Scientist: The target is the DUF1450 domain-containing protein from Aneurinibacillus.

Target sequence: MSNKIKVEFCQNNVNRHASSQNALAFVKEHVPEDTVHLVEMKCGGICVACKMSPYALIDKKYVTSLDADEFFQRFKKELEKQTAAATARKAI

Starting minibinder: SSSNMSEAEKRREFEIARGIFKEHIRQLREKGKSDAEAEELAREYKEALREAGLEEYADEIDEVLAAT

In silico complex, binder last:
């Protein structure tokens, strides 16, 4: 009865930003596979987004940070929020 | 190649940038930053769009700022 959350990273964004690399590693190492459906997308963009900041998508919501140093903390917070929301939806 | 983007590909690249810009504006406001700082960020996004050949979408950044 898992309620997986889709988490998407762009390869170019991960290659450009250490904080995106850290977020991806966190999901692989610390988030159970029955919680998250992890997708590592081939970059289709022309780098506007990647030039501006690290980012990821959690169930179609963009997660990003003005300050790249804050991205990993914001990513973890949003993932926790979305996980809690998914768990609540599963509860009757 | 950067020179061969279709109109659909340009639109999708802009949609990603728009989504990220919208979230950045929310973060500025979370930190109590001024409207002037939000306008400065909008200018930075417009410049990044121009550099990427997406100037035709730059006015939409102003619309997003006004709506956010």
């Amino acid at each position: 009865m898992s309620n997986k959350i889709k988490v998407e990273f762009c390869q170019n964004n991960v290659n450009r930003h250490a904080s995106s690399q850290n977020a991806l590693a966190f999901v692989k190492e610390h988030v159970p596979e029955d919680t998250v459906h992890l997708v590592e997308m081939k970059c289709g963009g022309i780098c506007v987004a990647c030039k501006m900041s690290p980012y990821a998508l959690i169930d179609k919501k963009y997660v990003t940070s003005l300050d790249a140093d804050e991205f990993f903390q914001r990513f973890k917070k949003e993932l926790e929020k979305q996980t809690a929301a998914a768990t609540a939806r599963k509860a009757i | 190649s950067s020179s061969n983007m279709s109109e659909a590909e340009k639109r999708r690249e802009f949609e990603i940038a728009r989504g990220i810009f919208k979230e950045h504006i929310r973060q500025l406001r979370e930190k109590g930053k001024s409207d002037a700082e939000a306008e400065e960020l909008a200018r930075e996004y417009k410049e990044a769009l121009r550099e990427a050949g997406l100037e035709e979408y730059a006015d939409e950044i102003d619309e997003v700022l006004a709506a956010t």

Colleague: The structures and effects we discuss are computed predictions, plausible but never measured.

Scientist: The first trial is Q27→T. The binder's Q27 hydrogen-bonds to the target backbone at T64 and L66 and rests against L66 and R74. Tell me if this compromises predicted binding.

Colleague: Yes, it does, and no reliable pose emerges. Short, branched threonine probably cannot reproduce glutamine's backbone bonds.

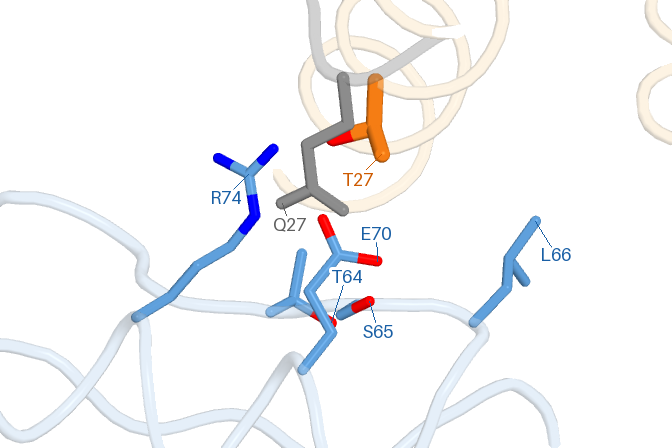
Q27→T near target T64, L66 and R74, with the old side chain gray, the new one orange and target residues blue. Dashes in these pictures mark polar contacts in a single prediction; the discussion ignores those that don't recur across predictions.

Scientist: Next come E15→D and I16→A. E15 grazes target Y62, while I16 lies against Y55 and Y62. In which direction do they push the prediction?

Colleague: Nowhere much, so neither is kept. D15 still grazes Y62. A16 loses Y55 but touches Y62 and hydrogen-bonds to it through its own backbone, which may compensate.

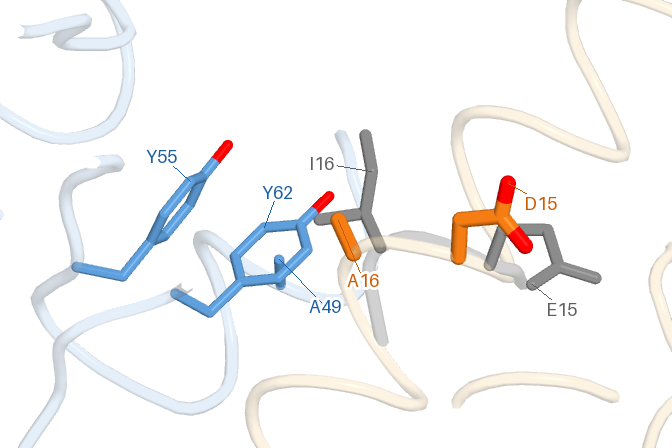
I16→A and E15→D near target Y55 and Y62.

Scientist: Binder K31 forms a salt bridge with target E70, close to the like-charged R74. Does K31→Y reduce predicted binding?

Colleague: No, it roughly holds, and we keep lysine. Tyrosine meets L66 and hydrogen-bonds to E70 and R74, perhaps an even trade for the salt bridge.

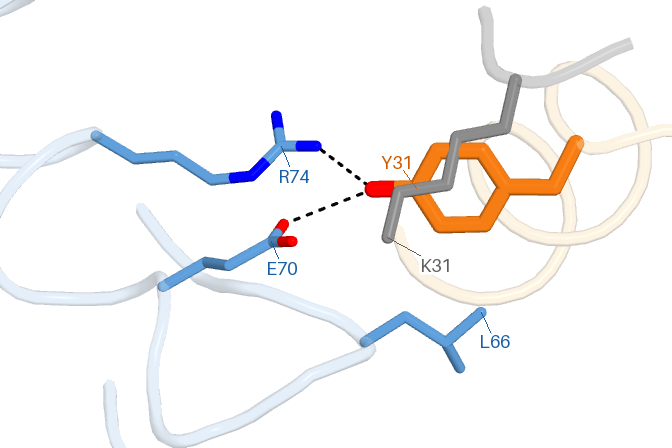
K31→Y beside target L66, E70 and R74.

Scientist: Binder I20 sits against target Y55, Y62 and T64, and L28 against L66. Tell me if I20→V with L28→V compromises modelled binding.

Colleague: It doesn't; the pair strengthens it, giving a new parent sequence. V20 keeps those neighbours and adds A49, while V28 retains L66. Binder E13 gains a bond to the G44 backbone, and K31 reaches L66. Smaller side chains may let the helix settle closer, though neither substitution earns the credit alone.

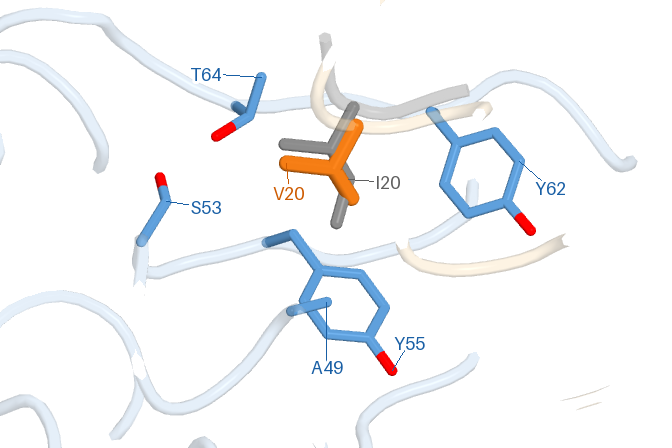
I20→V among target A49, Y55, Y62 and T64.

Scientist: Y45, on the binder's second helix, covers target M52. Which way does Y45→G push predicted binding?

Colleague: Downward. Glycine makes no lasting contact. Binder V20, F21 and H24 now touch M52, but apparently cannot replace the ring, and glycine may also loosen the helix.

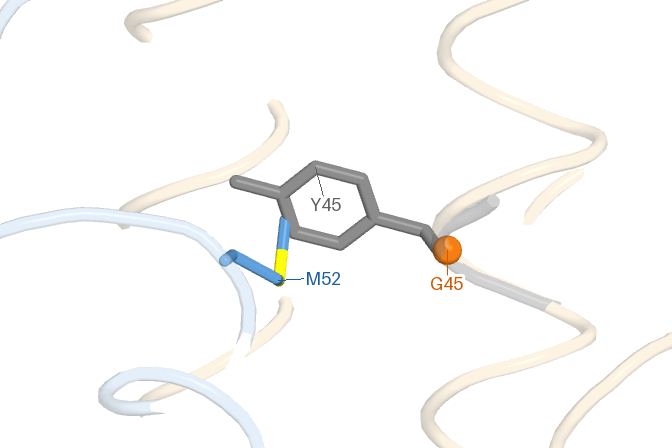
Y45→G beside target M52.

Scientist: Now I16→Y, Q27→Y and Y45→M together. In the parent sequence, I16 touches target Y55, Q27 bonds to the T64 and L66 backbone, and Y45 covers M52. Do they reduce predicted binding?

Colleague: Yes, sharply. Y16 moves to I46 and Y62, Y27 touches L66 and bonds to D67, and M45 meets V48 and M52. The backbone bonds made by binder positions 13, 24 and 27 vanish, a plausible cause, though we cannot single out one substitution.

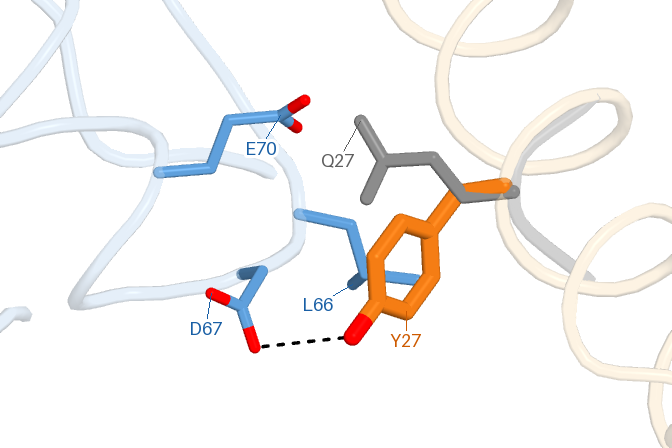
Q27→Y near target L66, D67 and E70, with the old binder laid onto the new pose.

Scientist: Take I16→W, V20→F and Y45→S. I16 touches target Y55, V20 nestles among A49, Y55, Y62 and T64, and Y45 covers M52. Tell me if these compromise modelled binding.

Colleague: Yes, severely, leaving no credible pose. The large rings may crowd the target's tyrosines, while serine likely leaves M52 uncovered.

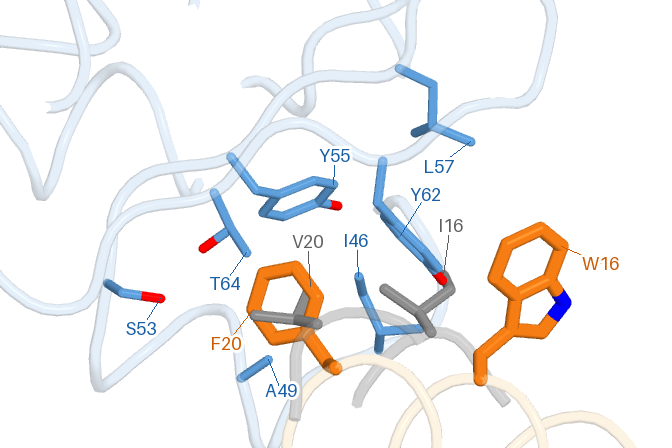
V20→F and I16→W near target A49, Y55, Y62 and T64.

Scientist: What about I16→V with Q27→H, again changing the residues that contact target Y55 and the T64 and L66 backbone? Where does predicted binding go?

Colleague: Down. V16 still touches Y55. H27 rests on L66 and bonds to R74, and binder E30 gains a salt bridge there too. The lost backbone bonds may outweigh those gains.

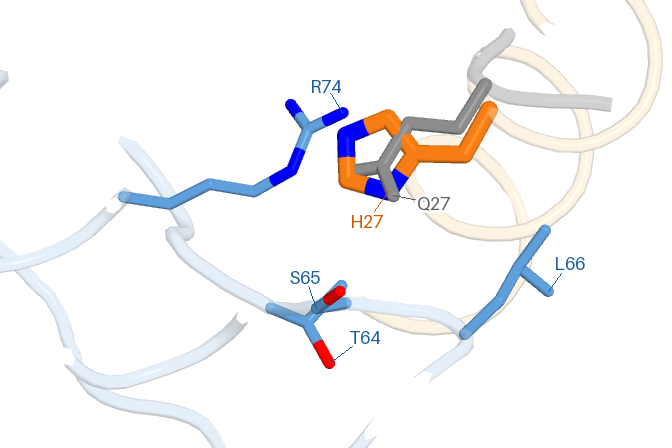
Q27→H near target T64, L66 and R74.

Scientist: Next are E23→D, E30→M and E51→D. Binder E23 lies against target T64, E30 brushes R74, and E51 pairs with K51. Do they reduce predicted binding?

Colleague: Yes, greatly. D23 adds Y62, a T64 backbone bond and a salt bridge to R74. D51 keeps its partner, and M30 has no stable contact. Binder H24, however, loses hydrogen bonds to S53 and T64, so the new contacts may displace more useful ones.

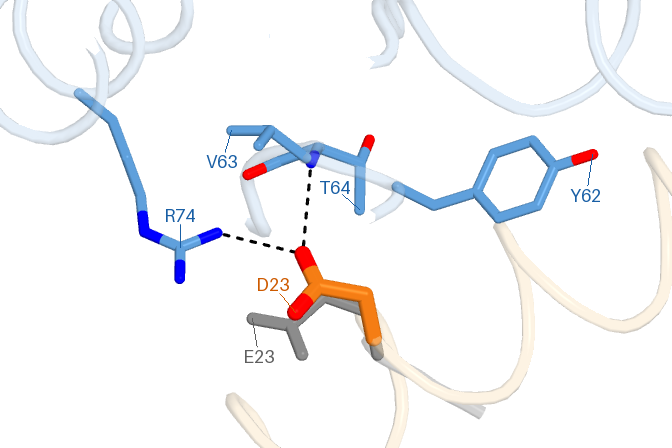
E23→D near target Y62, T64 and R74.

Scientist: Binder A48 touches target M52. Tell me if A48→W compromises predicted binding.

Colleague: Yes, it weakens it. Tryptophan touches both K51 and M52, so the contacts don't explain the loss.

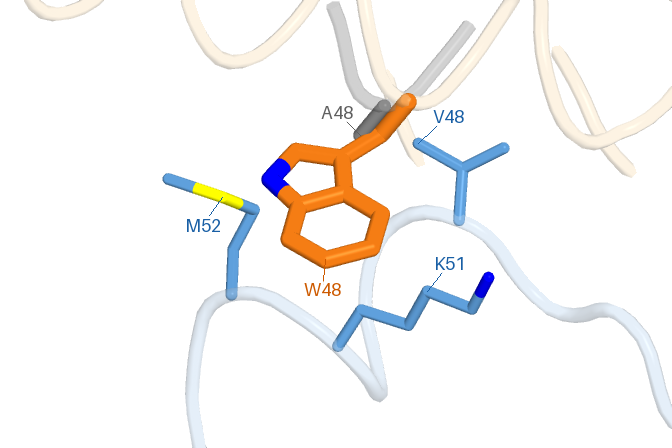
A48→W beside target K51 and M52.

Scientist: Now Q27→Y alone, replacing the glutamine that bonds to the target's T64 and L66 backbone. In which direction does modelled binding move?

Colleague: Steeply downward. Tyrosine lies against L66, E70 and R74 and bonds to E70, while binder E23 and E30 form salt bridges with R74. Even so, side-chain contacts seem a poor exchange for the backbone bonds. This substitution could by itself account for the earlier trial containing it.

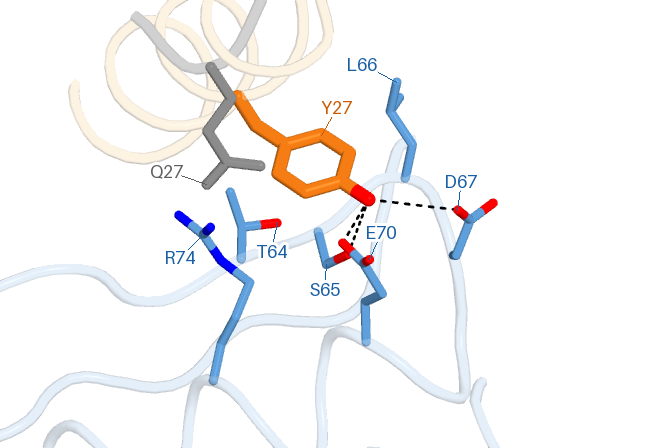
Q27→Y near target T64, L66, E70 and R74.

Scientist: Binder E13 hydrogen-bonds to the backbone of target G44. Does E13→D reduce predicted binding?

Colleague: No, it increases it, and D13 joins the parent sequence. Aspartate bonds to the V48 backbone instead. Its shorter, less flexible side chain may be easier to hold in place.

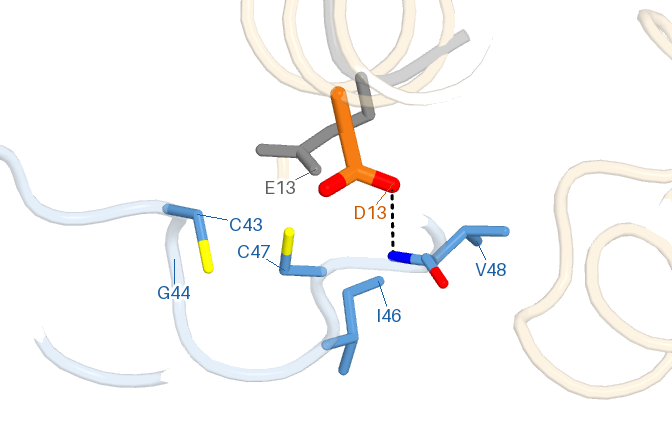
E13→D near target G44 and V48.

Scientist: Consider N4→G with H24→N. N4 is in a binder loop without lasting target contact. H24 bonds to target S53, T64 and the S65 backbone, and touches L66. Tell me if they compromise predicted binding.

Colleague: Yes, they do. G4 also stays clear of the target. N24 keeps S53 and L66 but loses T64 and S65, the likelier cause in this setting.

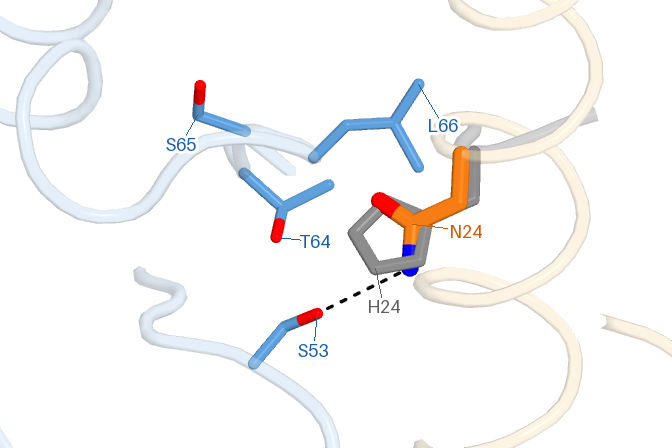
H24→N near target S53, T64, S65 and L66.

Scientist: Then Q27→K, E44→D and L54→K. Q27 holds the target's T64 and L66 backbone, while E44 and L54 only skim M52 and V48 respectively. Which way does the prediction go?

Colleague: Far down, with no dependable pose. Lysine at 27 lacks glutamine's amide and may repel R74, though the other substitutions could contribute.

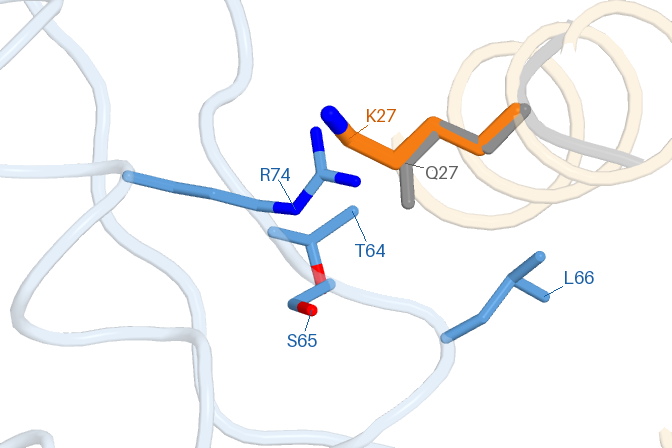
Q27→K near target T64, L66 and R74, with the variant laid onto the earlier design's pose.

Scientist: Q27→N shortens that same backbone-bonding side chain but keeps its amide. Does it reduce predicted binding?

Colleague: Yes, drastically, and again no trustworthy pose appears. With these neighbours, the shorter amide may fall short of its partners.

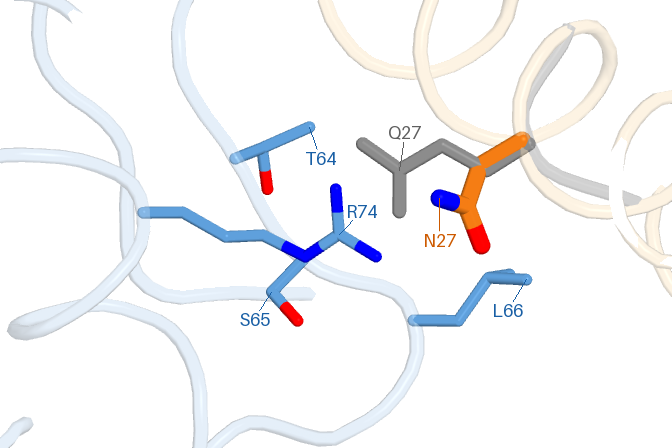
Q27→N near target T64, L66 and R74, with the variant laid onto the earlier design's pose.

Scientist: Now H24→N, Q27→N and V28→L together. H24 bonds to target S53, T64 and S65, Q27 to the T64 and L66 backbone, and V28 touches L66. Tell me if they compromise predicted binding.

Colleague: They don't; they strengthen it, and all are kept. N24 bonds to S53 and the L66 backbone, and N27 to the T64 backbone and R74. L28 hardly meets L66, but binder L41 now does. The asparagines seem to share glutamine's former job, which may explain why each fares poorly without the other. The part played by L28 isn't isolated.

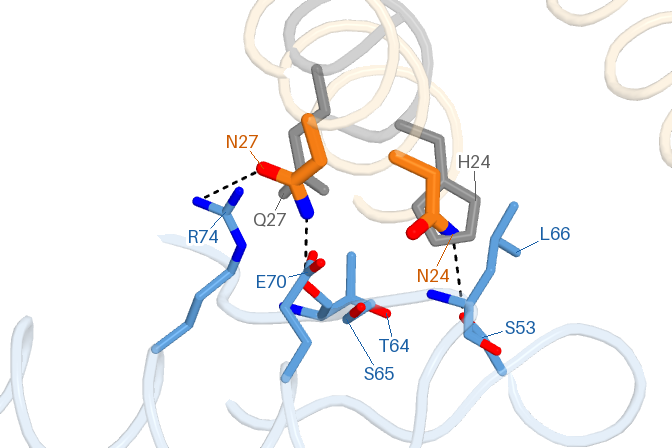
H24→N and Q27→N near target S53, T64, L66 and R74.

Scientist: Which design is best overall?

Colleague: That last one, with a confident modelled interface and far better predicted binding than the start. It carries E13→D, I20→V, H24→N and Q27→N, with position 28 back to leucine.

Final sequence: SSSNMSEAEKRRDFEIARGVFKENIRNLREKGKSDAEAEELAREYKEALREAGLEEYADEIDEVLAAT

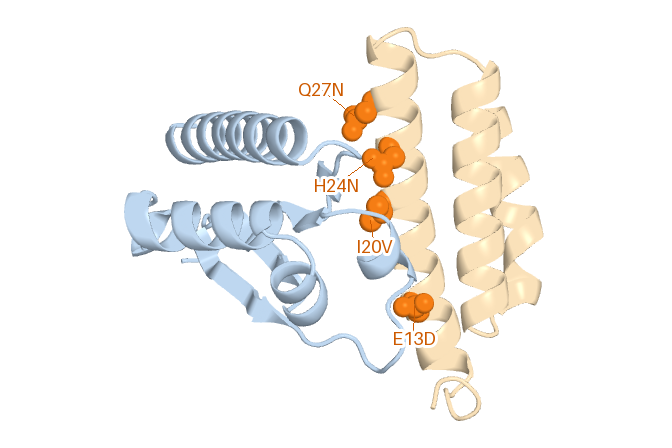
The final complex, with the target pale blue, the binder pale orange and side chains that differ from the start as orange spheres.

Scientist: So what does this target want from a binder?

Colleague: The predictions favor polar side chains at binder positions 24 and 27 that together reach S53 and the T64 and L66 backbone: histidine with glutamine, or paired asparagines alongside L28. They favor compact hydrophobic residues at 16 and 20 against Y55 and Y62, tyrosine at 45 over M52, and A17 and L49 against V48. Aspartate is preferred at 13, although its bond is not among the final design's main contacts. Around the edge, binder E30, K31 and E51 complement target R74, E70 and K51.

The predictions argue against stripping the side chain at 45, putting tryptophan at 48 and, less certainly, placing large rings at 16 and 20. Above all, avoid trading the backbone hydrogen bonds at 24 and 27 for extra side-chain contacts, and judge those positions as a pair.